User: The target is the transcriptional antiterminator Rof from Acidithiobacillaceae, and the binder is an antibody Fv, with residues numbered sequentially along each chain.
Target: MSAPAEPYVPISCALHSELELAAMRRRPLQLQLRNGRSLRGTITDVWTAYGREWLLLAVQSASSRSDYLIDLTQIEGAYAVQS
Starting binder: VH: EVQLQESGPSLVKPSQTLSLTCSVTGDSVTSDDWSWIRKFPGNKLEYMGYIDTSGNTNYHPSLKSRISITRDTSKNQYYLQLNSVTTEDTATYYCASYRGPVWGAGTTVTVSS VL: DIVLTQSPATLSVTPGDSVSLSCRASQSIEMMLHWYQQKSHESPRLLIKYAVKSLSGIPSRFSGSGSGTDFTLSINSVETEDFGMYFCQQRYEEVSTFGGGTKLEIK

Backbone model:
Amino acid sequence: MSAPAEPYVPISCALHSELELAAMRRRPLQLQLRNGRSLRGTITDVWTAYGREWLLLAVQSASSRSDYLIDLTQIEGAYAVQS
Amino acid sequence: EVQLQESGPSLVKPSQTLSLTCSVTGDSVTSDDWSWIRKFPGNKLEYMGYIDTSGNTNYHPSLKSRISITRDTSKNQYYLQLNSVTTEDTATYYCASYRGPVWGAGTTVTVSS
Amino acid sequence: DIVLTQSPATLSVTPGDSVSLSCRASQSIEMMLHWYQQKSHESPRLLIKYAVKSLSGIPSRFSGSGSGTDFTLSINSVETEDFGMYFCQQRYEEVSTFGGGTKLEIK
């Protein structure tokens, strides 16, 4: 068992609703994270564990990772991506 | 419902190329990412690689020089080609969805003279 | 390379016992760990994804826990159909790796 490393700061209801809709529609998103990082991909799963909500973002990347696990409280904004 | 079925030879001679087919039903081969995985004698599993929805591939580093994963959208199939096989390539080969949960039944390939 | 170490290699139990299977990762993989069951002459069956999320149709006696480097698959009151191999798989990297497996066998 581990505690979250950062203080709990909930996302807005509007942002939460945008994420849920994008996940249901499988629409690509650009996510802005609190740590300054920006990730582009599609939400493929959402669940609850350890007192937090999590999403799996499947990214198009040349890096060593195709999937990112993101704590919803770390998301500052979500923006539609034009194909 | 998505189903996967492997097909190909059960016996391949050393130095030859192993070619396997995975037939996908219930989904388009271009709608998801698809994997090849093998299980050696002794119950060791090795993730061989995958092909993504755009047709790009990523392979296990130890196999990069001799592996190829491709697909044919008109037949709704994807393929494994493993060149220059040795007896160490004897295994049960599975096709599977990249993120799970769908696996084929597996096909056992023996590499022997 | 992310190495997954499963322990014990073999676990001999009587039906009705409760057991825990361990998987340890060589570096943090967050919650990016799946658990599989494989019985003789069958393909692997995904039981738990992302350390804790049970798939539909998986008996409730199976549960997963852990994050970071230490993960546990728990089976509460083992049934005769549960004997077989159990594997963990990391999904942190694009090319994943599997643990060496734990054999669950009847005592």
No binding measurement supports anything said here; the structures and the outcomes alike are computed predictions.
True or false: relative to the starting design, H:Asp52→Leu / H:Thr57→Ser would favor binding to the target.

Reply: True, by prediction, and this variant becomes the best design so far. Both residues sit in CDR-H2, and neither has a steady contact at the start. Leu52 now packs on the target's Ser63 and Ser64, while Ser57 still touches nothing steadily. The modelled pose also shifts: H:Asp33 gains a salt bridge with target Arg65, and L:Glu30 loses its own. Exchanging a charged side chain for a nonpolar one that can pack may help, but the two mutations aren't separated.

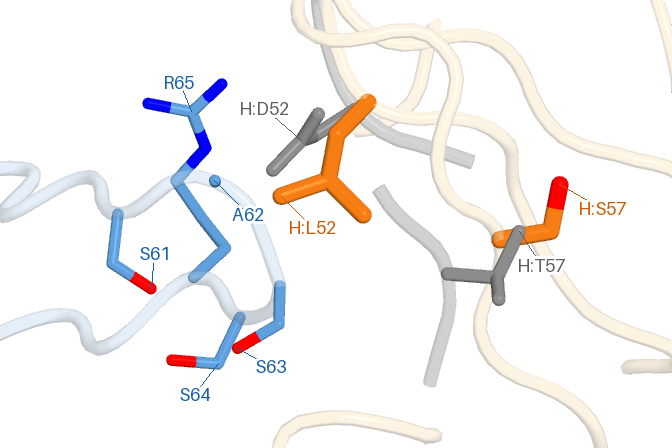
H:Asp52→Leu / H:Thr57→Ser, with the old side chains in gray, the new ones in orange, and target residues Ser61, Ala62, Ser63, Ser64 and Arg65 in blue. Each close-up shows one of several predicted models, with close polar atoms joined by dashes; the text counts only contacts that most of the models share.

User: How is binding affected by H:Ser54→Asn / L:Glu30→Gln?

Reply: Positively, the model predicts, and both mutations are carried forward. In CDR-H2, Ser54 packs on target Ala62 and hydrogen-bonds to its backbone; Asn54 keeps only the hydrogen bond. In CDR-L1, Glu30 makes slight contact with target Leu69, and Gln30 packs on it. An uncharged side chain probably suits that nonpolar neighbor better, though the gain belongs to the pair.

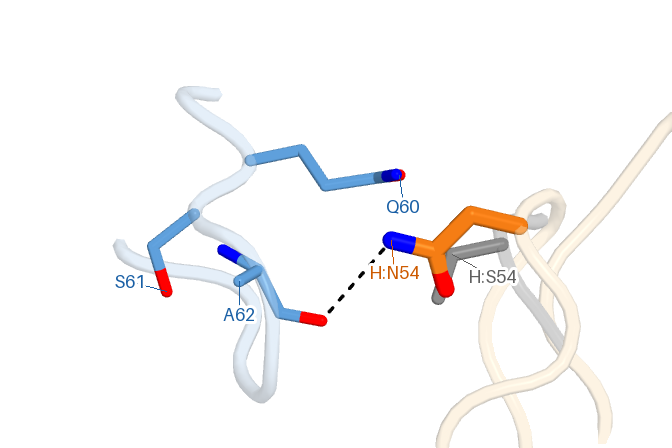
H:Ser54→Asn beside target residues Gln60, Ser61 and Ala62.

User: Does L:Lys53→Arg weaken the interaction between the binder and the target?

Reply: Yes, it is predicted to weaken it, so Lys53 stays. This CDR-L2 residue forms a salt bridge with target Asp45 and packs on Trp47, and Arg53 does both as well. The losses are elsewhere: L:Tyr50 no longer hydrogen-bonds to Asp45, nor H:Thr53 to Gln60. The larger side chain may disturb its surroundings, but its own contacts don't explain the drop.

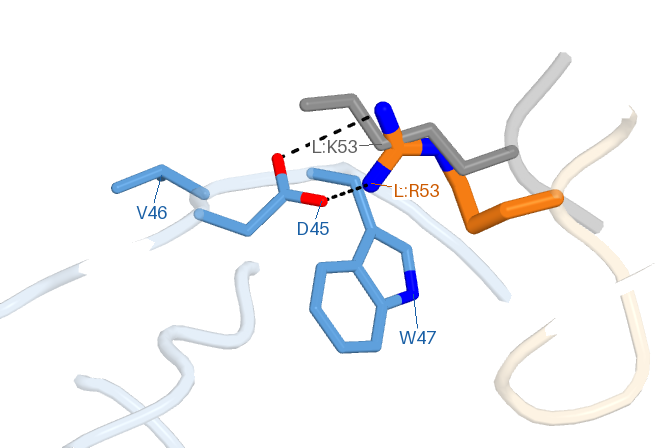
L:Lys53→Arg beside target residues Asp45, Val46 and Trp47.

User: Will the target be bound less tightly after L:Met32→Leu?

Reply: No, more tightly, according to the prediction, and Leu32 joins the best design so far. In CDR-L1, Met32 packs on target Leu56. Leu32 makes only light contact with Leu56, Asp67 and Leu69, and H:Tyr50 stops packing on Arg65. The contacts therefore don't account for the gain; all they show is that a nonpolar side chain is kept here.

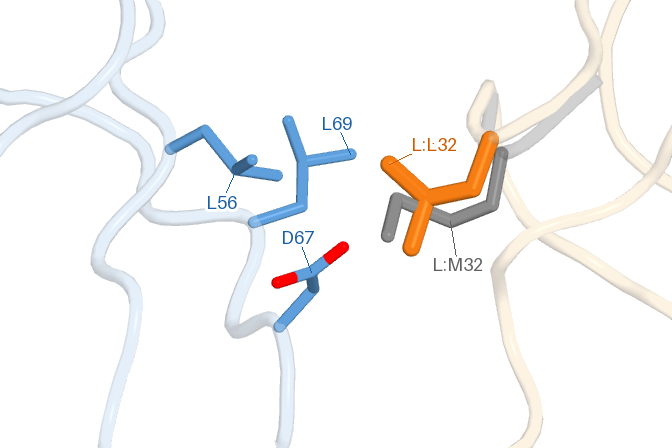
L:Met32→Leu beside target residues Leu56, Asp67 and Leu69.

User: True or false: relative to the best design so far, H:Asn56→Ile / L:Met31→Leu would favor binding to the target.

Reply: False; it is predicted to disfavor binding, by a large margin, and neither mutation is kept. In CDR-H2, Asn56 hydrogen-bonds to the backbone of target Ala62, whereas Ile56 packs on Ser63 instead. In CDR-L1, Met31 packs on target Trp47, Tyr50, Trp54 and Leu69, and Leu31 loses Trp47. A polar contact and some nonpolar packing go together, so the blame can't be divided.

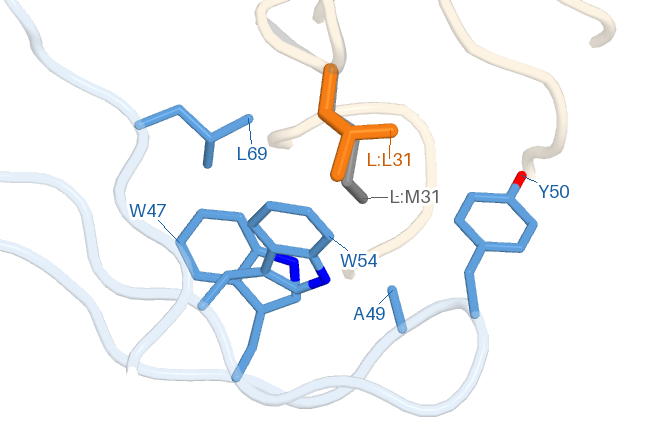
L:Met31→Leu beside target residues Trp47, Ala49, Tyr50, Trp54 and Leu69.

User: How is binding affected by L:Lys49→Tyr?

Reply: Negatively, the model expects, so Lys49 remains. This framework residue forms a salt bridge with target Asp45. Tyr49 has no charge to offer and makes only slight contact with that aspartate, which is the likely reason for the loss. H:Thr53 also loses its hydrogen bond to Gln60.

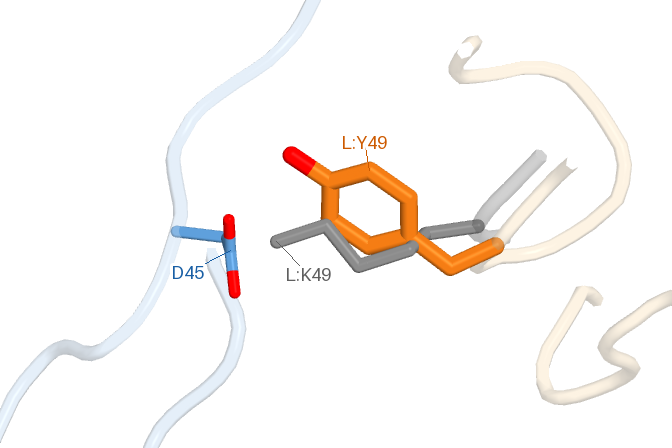
L:Lys49→Tyr beside target residue Asp45.

User: Does H:Asn58→Ser / L:Leu32→Tyr weaken the interaction between the binder and the target?

Reply: Yes, the predicted interaction weakens, and the best design so far is unchanged. In CDR-H2, Asn58 lightly touches target Ser63 and Ser64; Ser58 reaches only Ser63. In CDR-L1, Tyr32 packs on target Leu69 and hydrogen-bonds to its backbone, where Leu32 has only light contacts. More contact at position 32 doesn't bring a better prediction. The bulk of Tyr may cost something nearby, but the pair leaves that open.

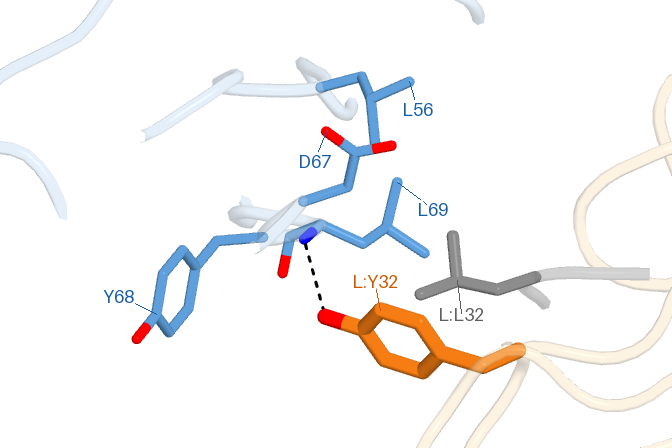
L:Leu32→Tyr beside target residues Leu56, Asp67, Tyr68 and Leu69.

User: Will the target be bound less tightly after H:Leu52→Phe?

Reply: Yes, less tightly, by prediction, so Leu52 stays. Leu52 packs on target Gln60, Ser63, Ser64 and Arg65. Phe52 exchanges Gln60 for Ala62 and keeps the rest. Around it, H:Tyr50 loses its packing on Ser64 and its hydrogen bond to the backbone of Arg65. The larger aromatic ring may crowd these neighbors.

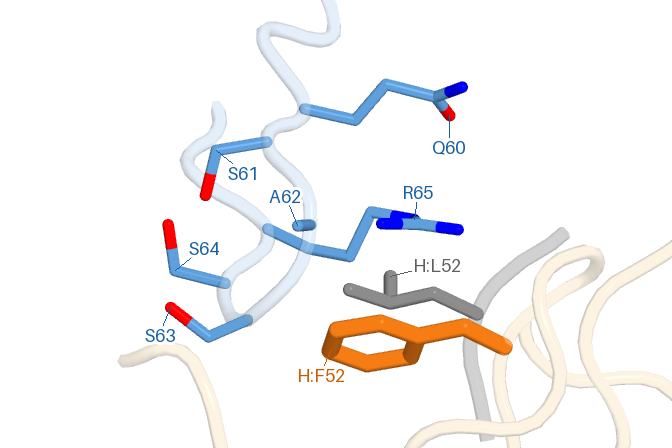
H:Leu52→Phe beside target residues Gln60, Ser61, Ala62, Ser63, Ser64 and Arg65.

User: True or false: relative to the best design so far, H:Tyr50→Phe / H:Arg99→Leu would favor binding to the target.

Reply: False; the model predicts weaker binding, and both original residues stay. In CDR-H2, Tyr50 packs on target Ser64 and hydrogen-bonds to the backbone of Arg65. Phe50, lacking the hydroxyl, only touches Arg65 lightly. In CDR-H3, Arg99 packs on target Thr44 and forms a salt bridge with Asp67, though it also lies near the like-charged Arg65. Leu99 keeps only Thr44. Lost polar contacts probably matter, but the shares are unknown.

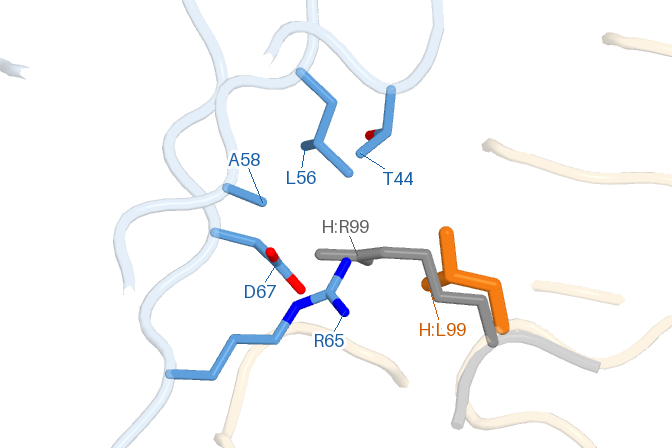
H:Arg99→Leu beside target residues Thr44, Leu56, Ala58, Arg65 and Asp67.

User: How is binding affected by L:Tyr50→Ser / L:Val52→Tyr?

Reply: Negatively, and strongly so in the prediction; neither is carried forward. Both sit in CDR-L2. Tyr50 hydrogen-bonds to target Asp45 and packs on Asp45, Trp47 and Leu56, while Ser50 packs only on Trp47. Tyr52 keeps Val52's packing on target Tyr50 and adds Ala49. The small Ser probably can't replace the contacts of an aromatic side chain, although the variant doesn't isolate it.

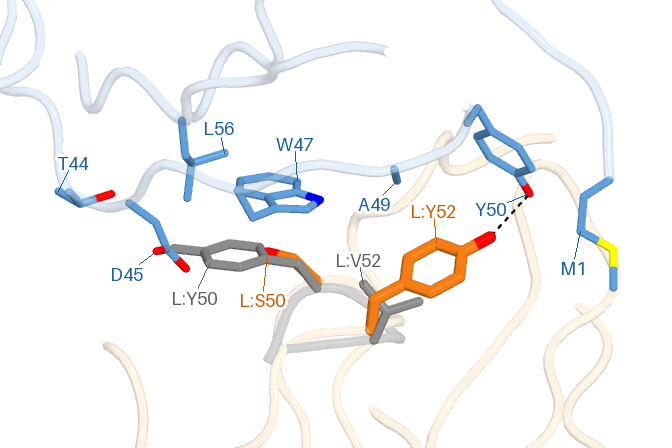
L:Val52→Tyr / L:Tyr50→Ser beside target residues Met1, Thr44, Asp45, Trp47, Ala49, Tyr50 and Leu56.

User: Does H:Asn58→Leu / H:Arg99→Lys / L:Val52→Ile weaken the interaction between the binder and the target?

Reply: Yes, it is predicted to weaken it greatly, and all three are dropped. Lys99 gives up the salt bridge with target Asp67 and packs on Arg26, an unfavorable neighbor for a positive charge. Leu58 touches only Ser63, and Ile52 adds Ala49 to Val52's packing on target Tyr50. The charge clash is a plausible cause, but three changes came together.

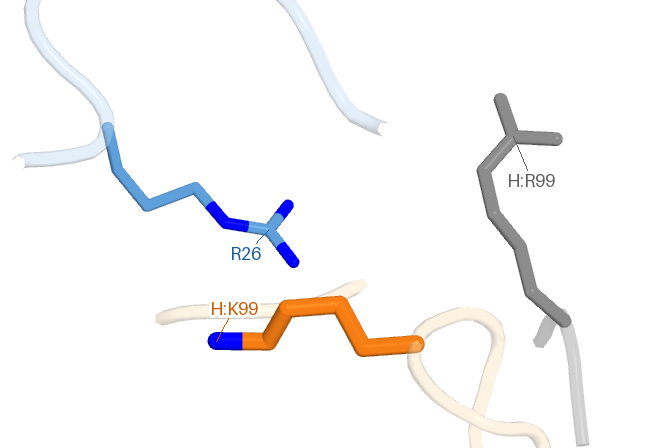
H:Arg99→Lys beside target residue Arg26, with the old binder laid onto the new pose.

User: Will the target be bound less tightly after H:Thr53→Ala / L:Met31→Ile / L:Arg91→Asp?

Reply: Yes, far less tightly, the model predicts, so the best design so far stands. Beforehand, Thr53 in CDR-H2 hydrogen-bonds to target Gln60, Met31 packs on Trp47, Tyr50, Trp54 and Leu69, and Arg91 in CDR-L3 lightly touches Asp67. Afterward the modelled complex is too uncertain for its contacts to be read. Asp91 would place like charge near Asp67, but no single mutation can be blamed.

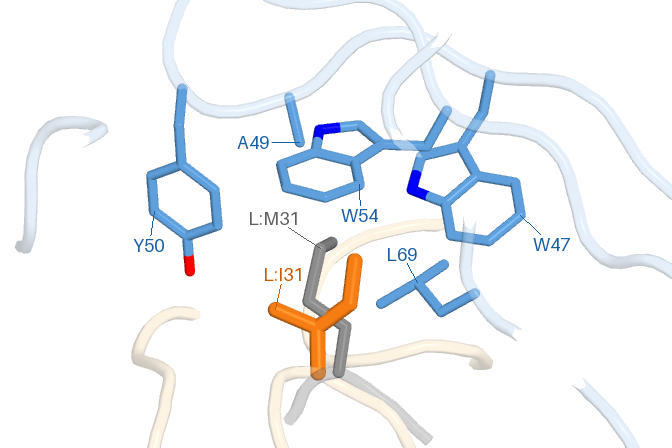
L:Met31→Ile beside target residues Trp47, Ala49, Tyr50, Trp54 and Leu69.

User: True or false: relative to the best design so far, H:Leu52→Ser / L:Glu94→Lys would favor binding to the target.

Reply: False; it is predicted to disfavor binding by a wide margin, and neither is kept. Ser52 barely reaches target Gln60, losing Leu52's packing on Ser63, Ser64 and Arg65. In CDR-L3, Glu94 packs on target Ser64 and hydrogen-bonds to Ser64 and Ser66; Lys94 keeps only the packing. Ser is probably too small to fill Leu's place, but the two effects are not separated.

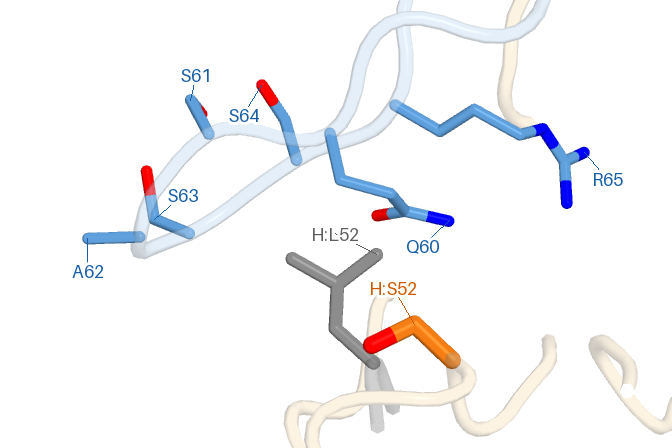
H:Leu52→Ser beside target residues Gln60, Ser61, Ala62, Ser63, Ser64 and Arg65.

User: How is binding affected by H:Asn56→Gly / H:Arg99→Glu / L:Lys53→Gln?

Reply: Positively, by prediction, and all three enter the best design so far. Glu99 forms salt bridges with target Arg26 and Arg65, replacing an arginine that bridged Asp67 but sat near Arg65. Gln53 still packs on Trp47 and hydrogen-bonds to Asp45 in place of Lys53's salt bridge. Gly56 gives up a hydrogen bond to the backbone of Ala62. The better charge match at position 99 is a likely contributor, not a proven one.

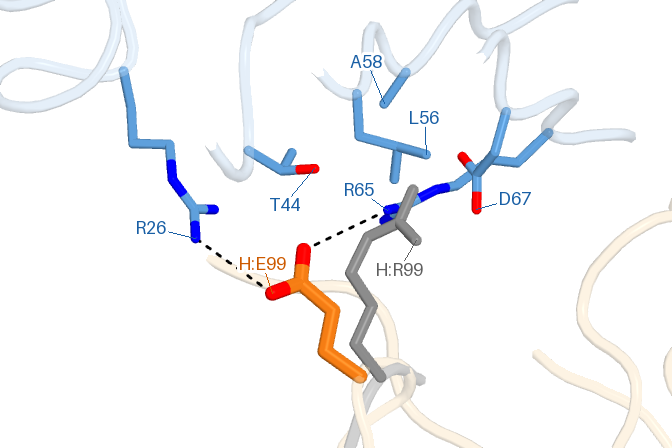
H:Arg99→Glu beside target residues Arg26, Thr44, Leu56, Ala58, Arg65 and Asp67.

User: Does H:Leu52→Trp / H:Asn58→Asp / H:Tyr98→Arg weaken the interaction between the binder and the target?

Reply: Yes, the model has it weakening, and none is carried forward. Trp52 keeps Leu52's packing on target Gln60, Ser63 and Ser64, adds Arg65, and hydrogen-bonds to the backbone of Ser61. Asp58 lightly touches Arg65 instead of Ser63 and Ser64. In CDR-H3, Tyr98 packs on Arg65; Arg98 bridges Asp67 but brings like charge close to Arg65. That repulsion may outweigh the new contacts, though the trio hides each share.

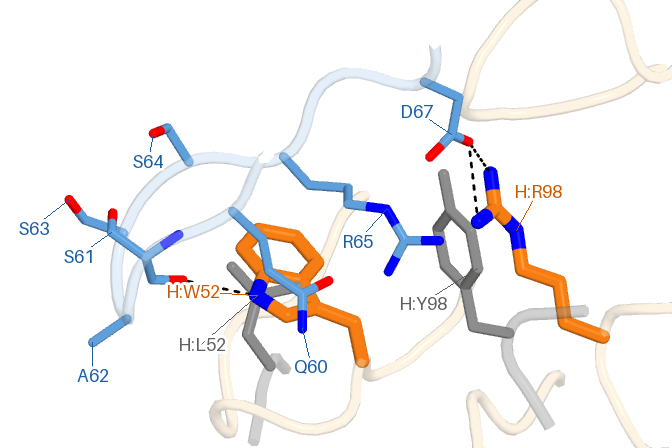
H:Leu52→Trp / H:Tyr98→Arg beside target residues Gln60, Ser61, Ala62, Ser63, Ser64, Arg65 and Asp67.

User: Will the target be bound less tightly after H:Asn54→Ile?

Reply: No, about equally tightly, in the prediction, so the best design so far keeps Asn54. Asn54 hydrogen-bonds to the backbone of target Ser61, whereas Ile54 packs on Ala62. A polar contact is exchanged for a nonpolar one, and the two may roughly balance.

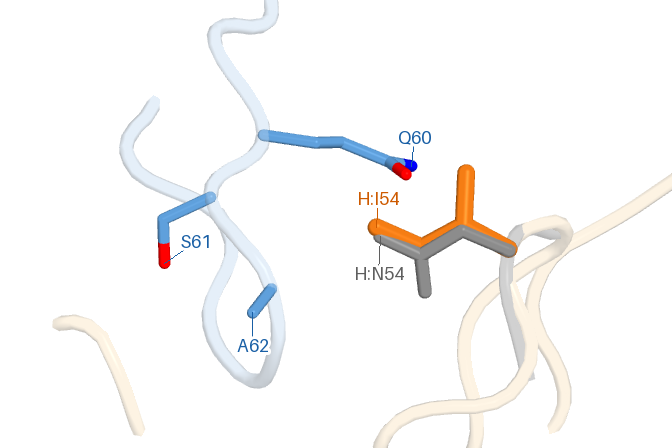
H:Asn54→Ile beside target residues Gln60, Ser61 and Ala62.

User: True or false: relative to the best design so far, H:Gly56→Ala / H:Ser57→Arg would favor binding to the target.

Reply: False; predicted binding is essentially unaffected, and the best design so far stays. Ala56 packs on target Ser63, where Gly56 only brushes Ala62 and Ser63. Arg57, like Ser57, touches Ser63 lightly. Meanwhile H:Leu52 trades packing on Ser63 for Arg65. These small shifts may offset one another.

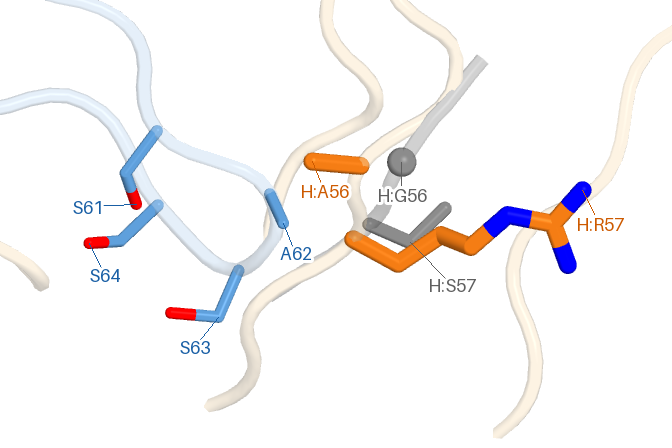
H:Gly56→Ala / H:Ser57→Arg beside target residues Ser61, Ala62, Ser63 and Ser64.

User: How is binding affected by L:Gln53→Val?

Reply: It isn't, really, according to the model, and Gln53 stays. Val53 keeps the packing on target Trp47 but loses the hydrogen bond to Asp45. L:Tyr50 gains a hydrogen bond to that same aspartate, which may compensate.

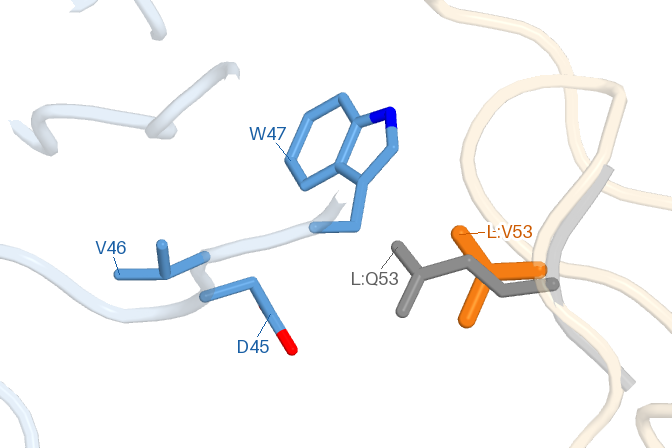
L:Gln53→Val beside target residues Asp45, Val46 and Trp47.

User: Which design is best overall, and what does this target want from a binder?

Reply: The best is the variant that introduced H:Asn56→Gly / H:Arg99→Glu / L:Lys53→Gln on top of the earlier gains. It is predicted to bind far better than the starting design.
Best binder: VH: EVQLQESGPSLVKPSQTLSLTCSVTGDSVTSDDWSWIRKFPGNKLEYMGYILTNGGSNYHPSLKSRISITRDTSKNQYYLQLNSVTTEDTATYYCASYEGPVWGAGTTVTVSS VL: DIVLTQSPATLSVTPGDSVSLSCRASQSIQMLLHWYQQKSHESPRLLIKYAVQSLSGIPSRFSGSGSGTDFTLSINSVETEDFGMYFCQQRYEEVSTFGGGTKLEIK

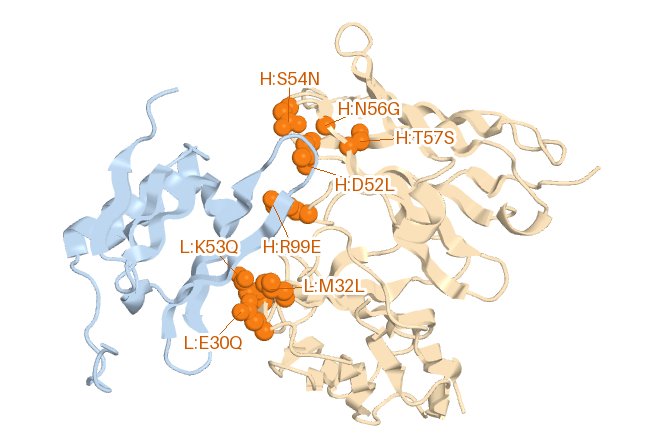
The whole final complex, with the target in pale blue, the binder in pale orange, and side chains that differ from the start as orange spheres.

The predictions favor a nonpolar, mid-sized side chain at H:52, facing target residues 60 to 64. Leu does best there; Phe alone is worse, and Ser and Trp appear only in weaker combinations. On the light chain, Met31 covers the patch formed by Trp47, Ala49, Tyr50, Trp54 and Leu69, and both variants that replace it fall far behind, though each carries other mutations. Leu suits L:32. Tyr50 of the light chain is worth keeping for Asp45, Trp47 and Leu56, with the same caution about combined changes.

Charge should be matched. L:Lys49 pairs with target Asp45, and losing it alone hurts the prediction. At H:99, Glu facing Arg26 and Arg65 looks better than Arg, Lys or Leu, though always alongside other mutations. Keeping H:Tyr50, H:Tyr98 and L:Glu94 is also favored, on similarly shared evidence.

Some positions are forgiving: H:54 accepts Asn or Ile, and L:53 accepts Gln or Val, though Arg in place of the earlier Lys scores worse. What to avoid is positive charge close to Arg26 or Arg65, a tiny or bulky aromatic side chain at H:52, and the assumption that more contacts always mean tighter predicted binding.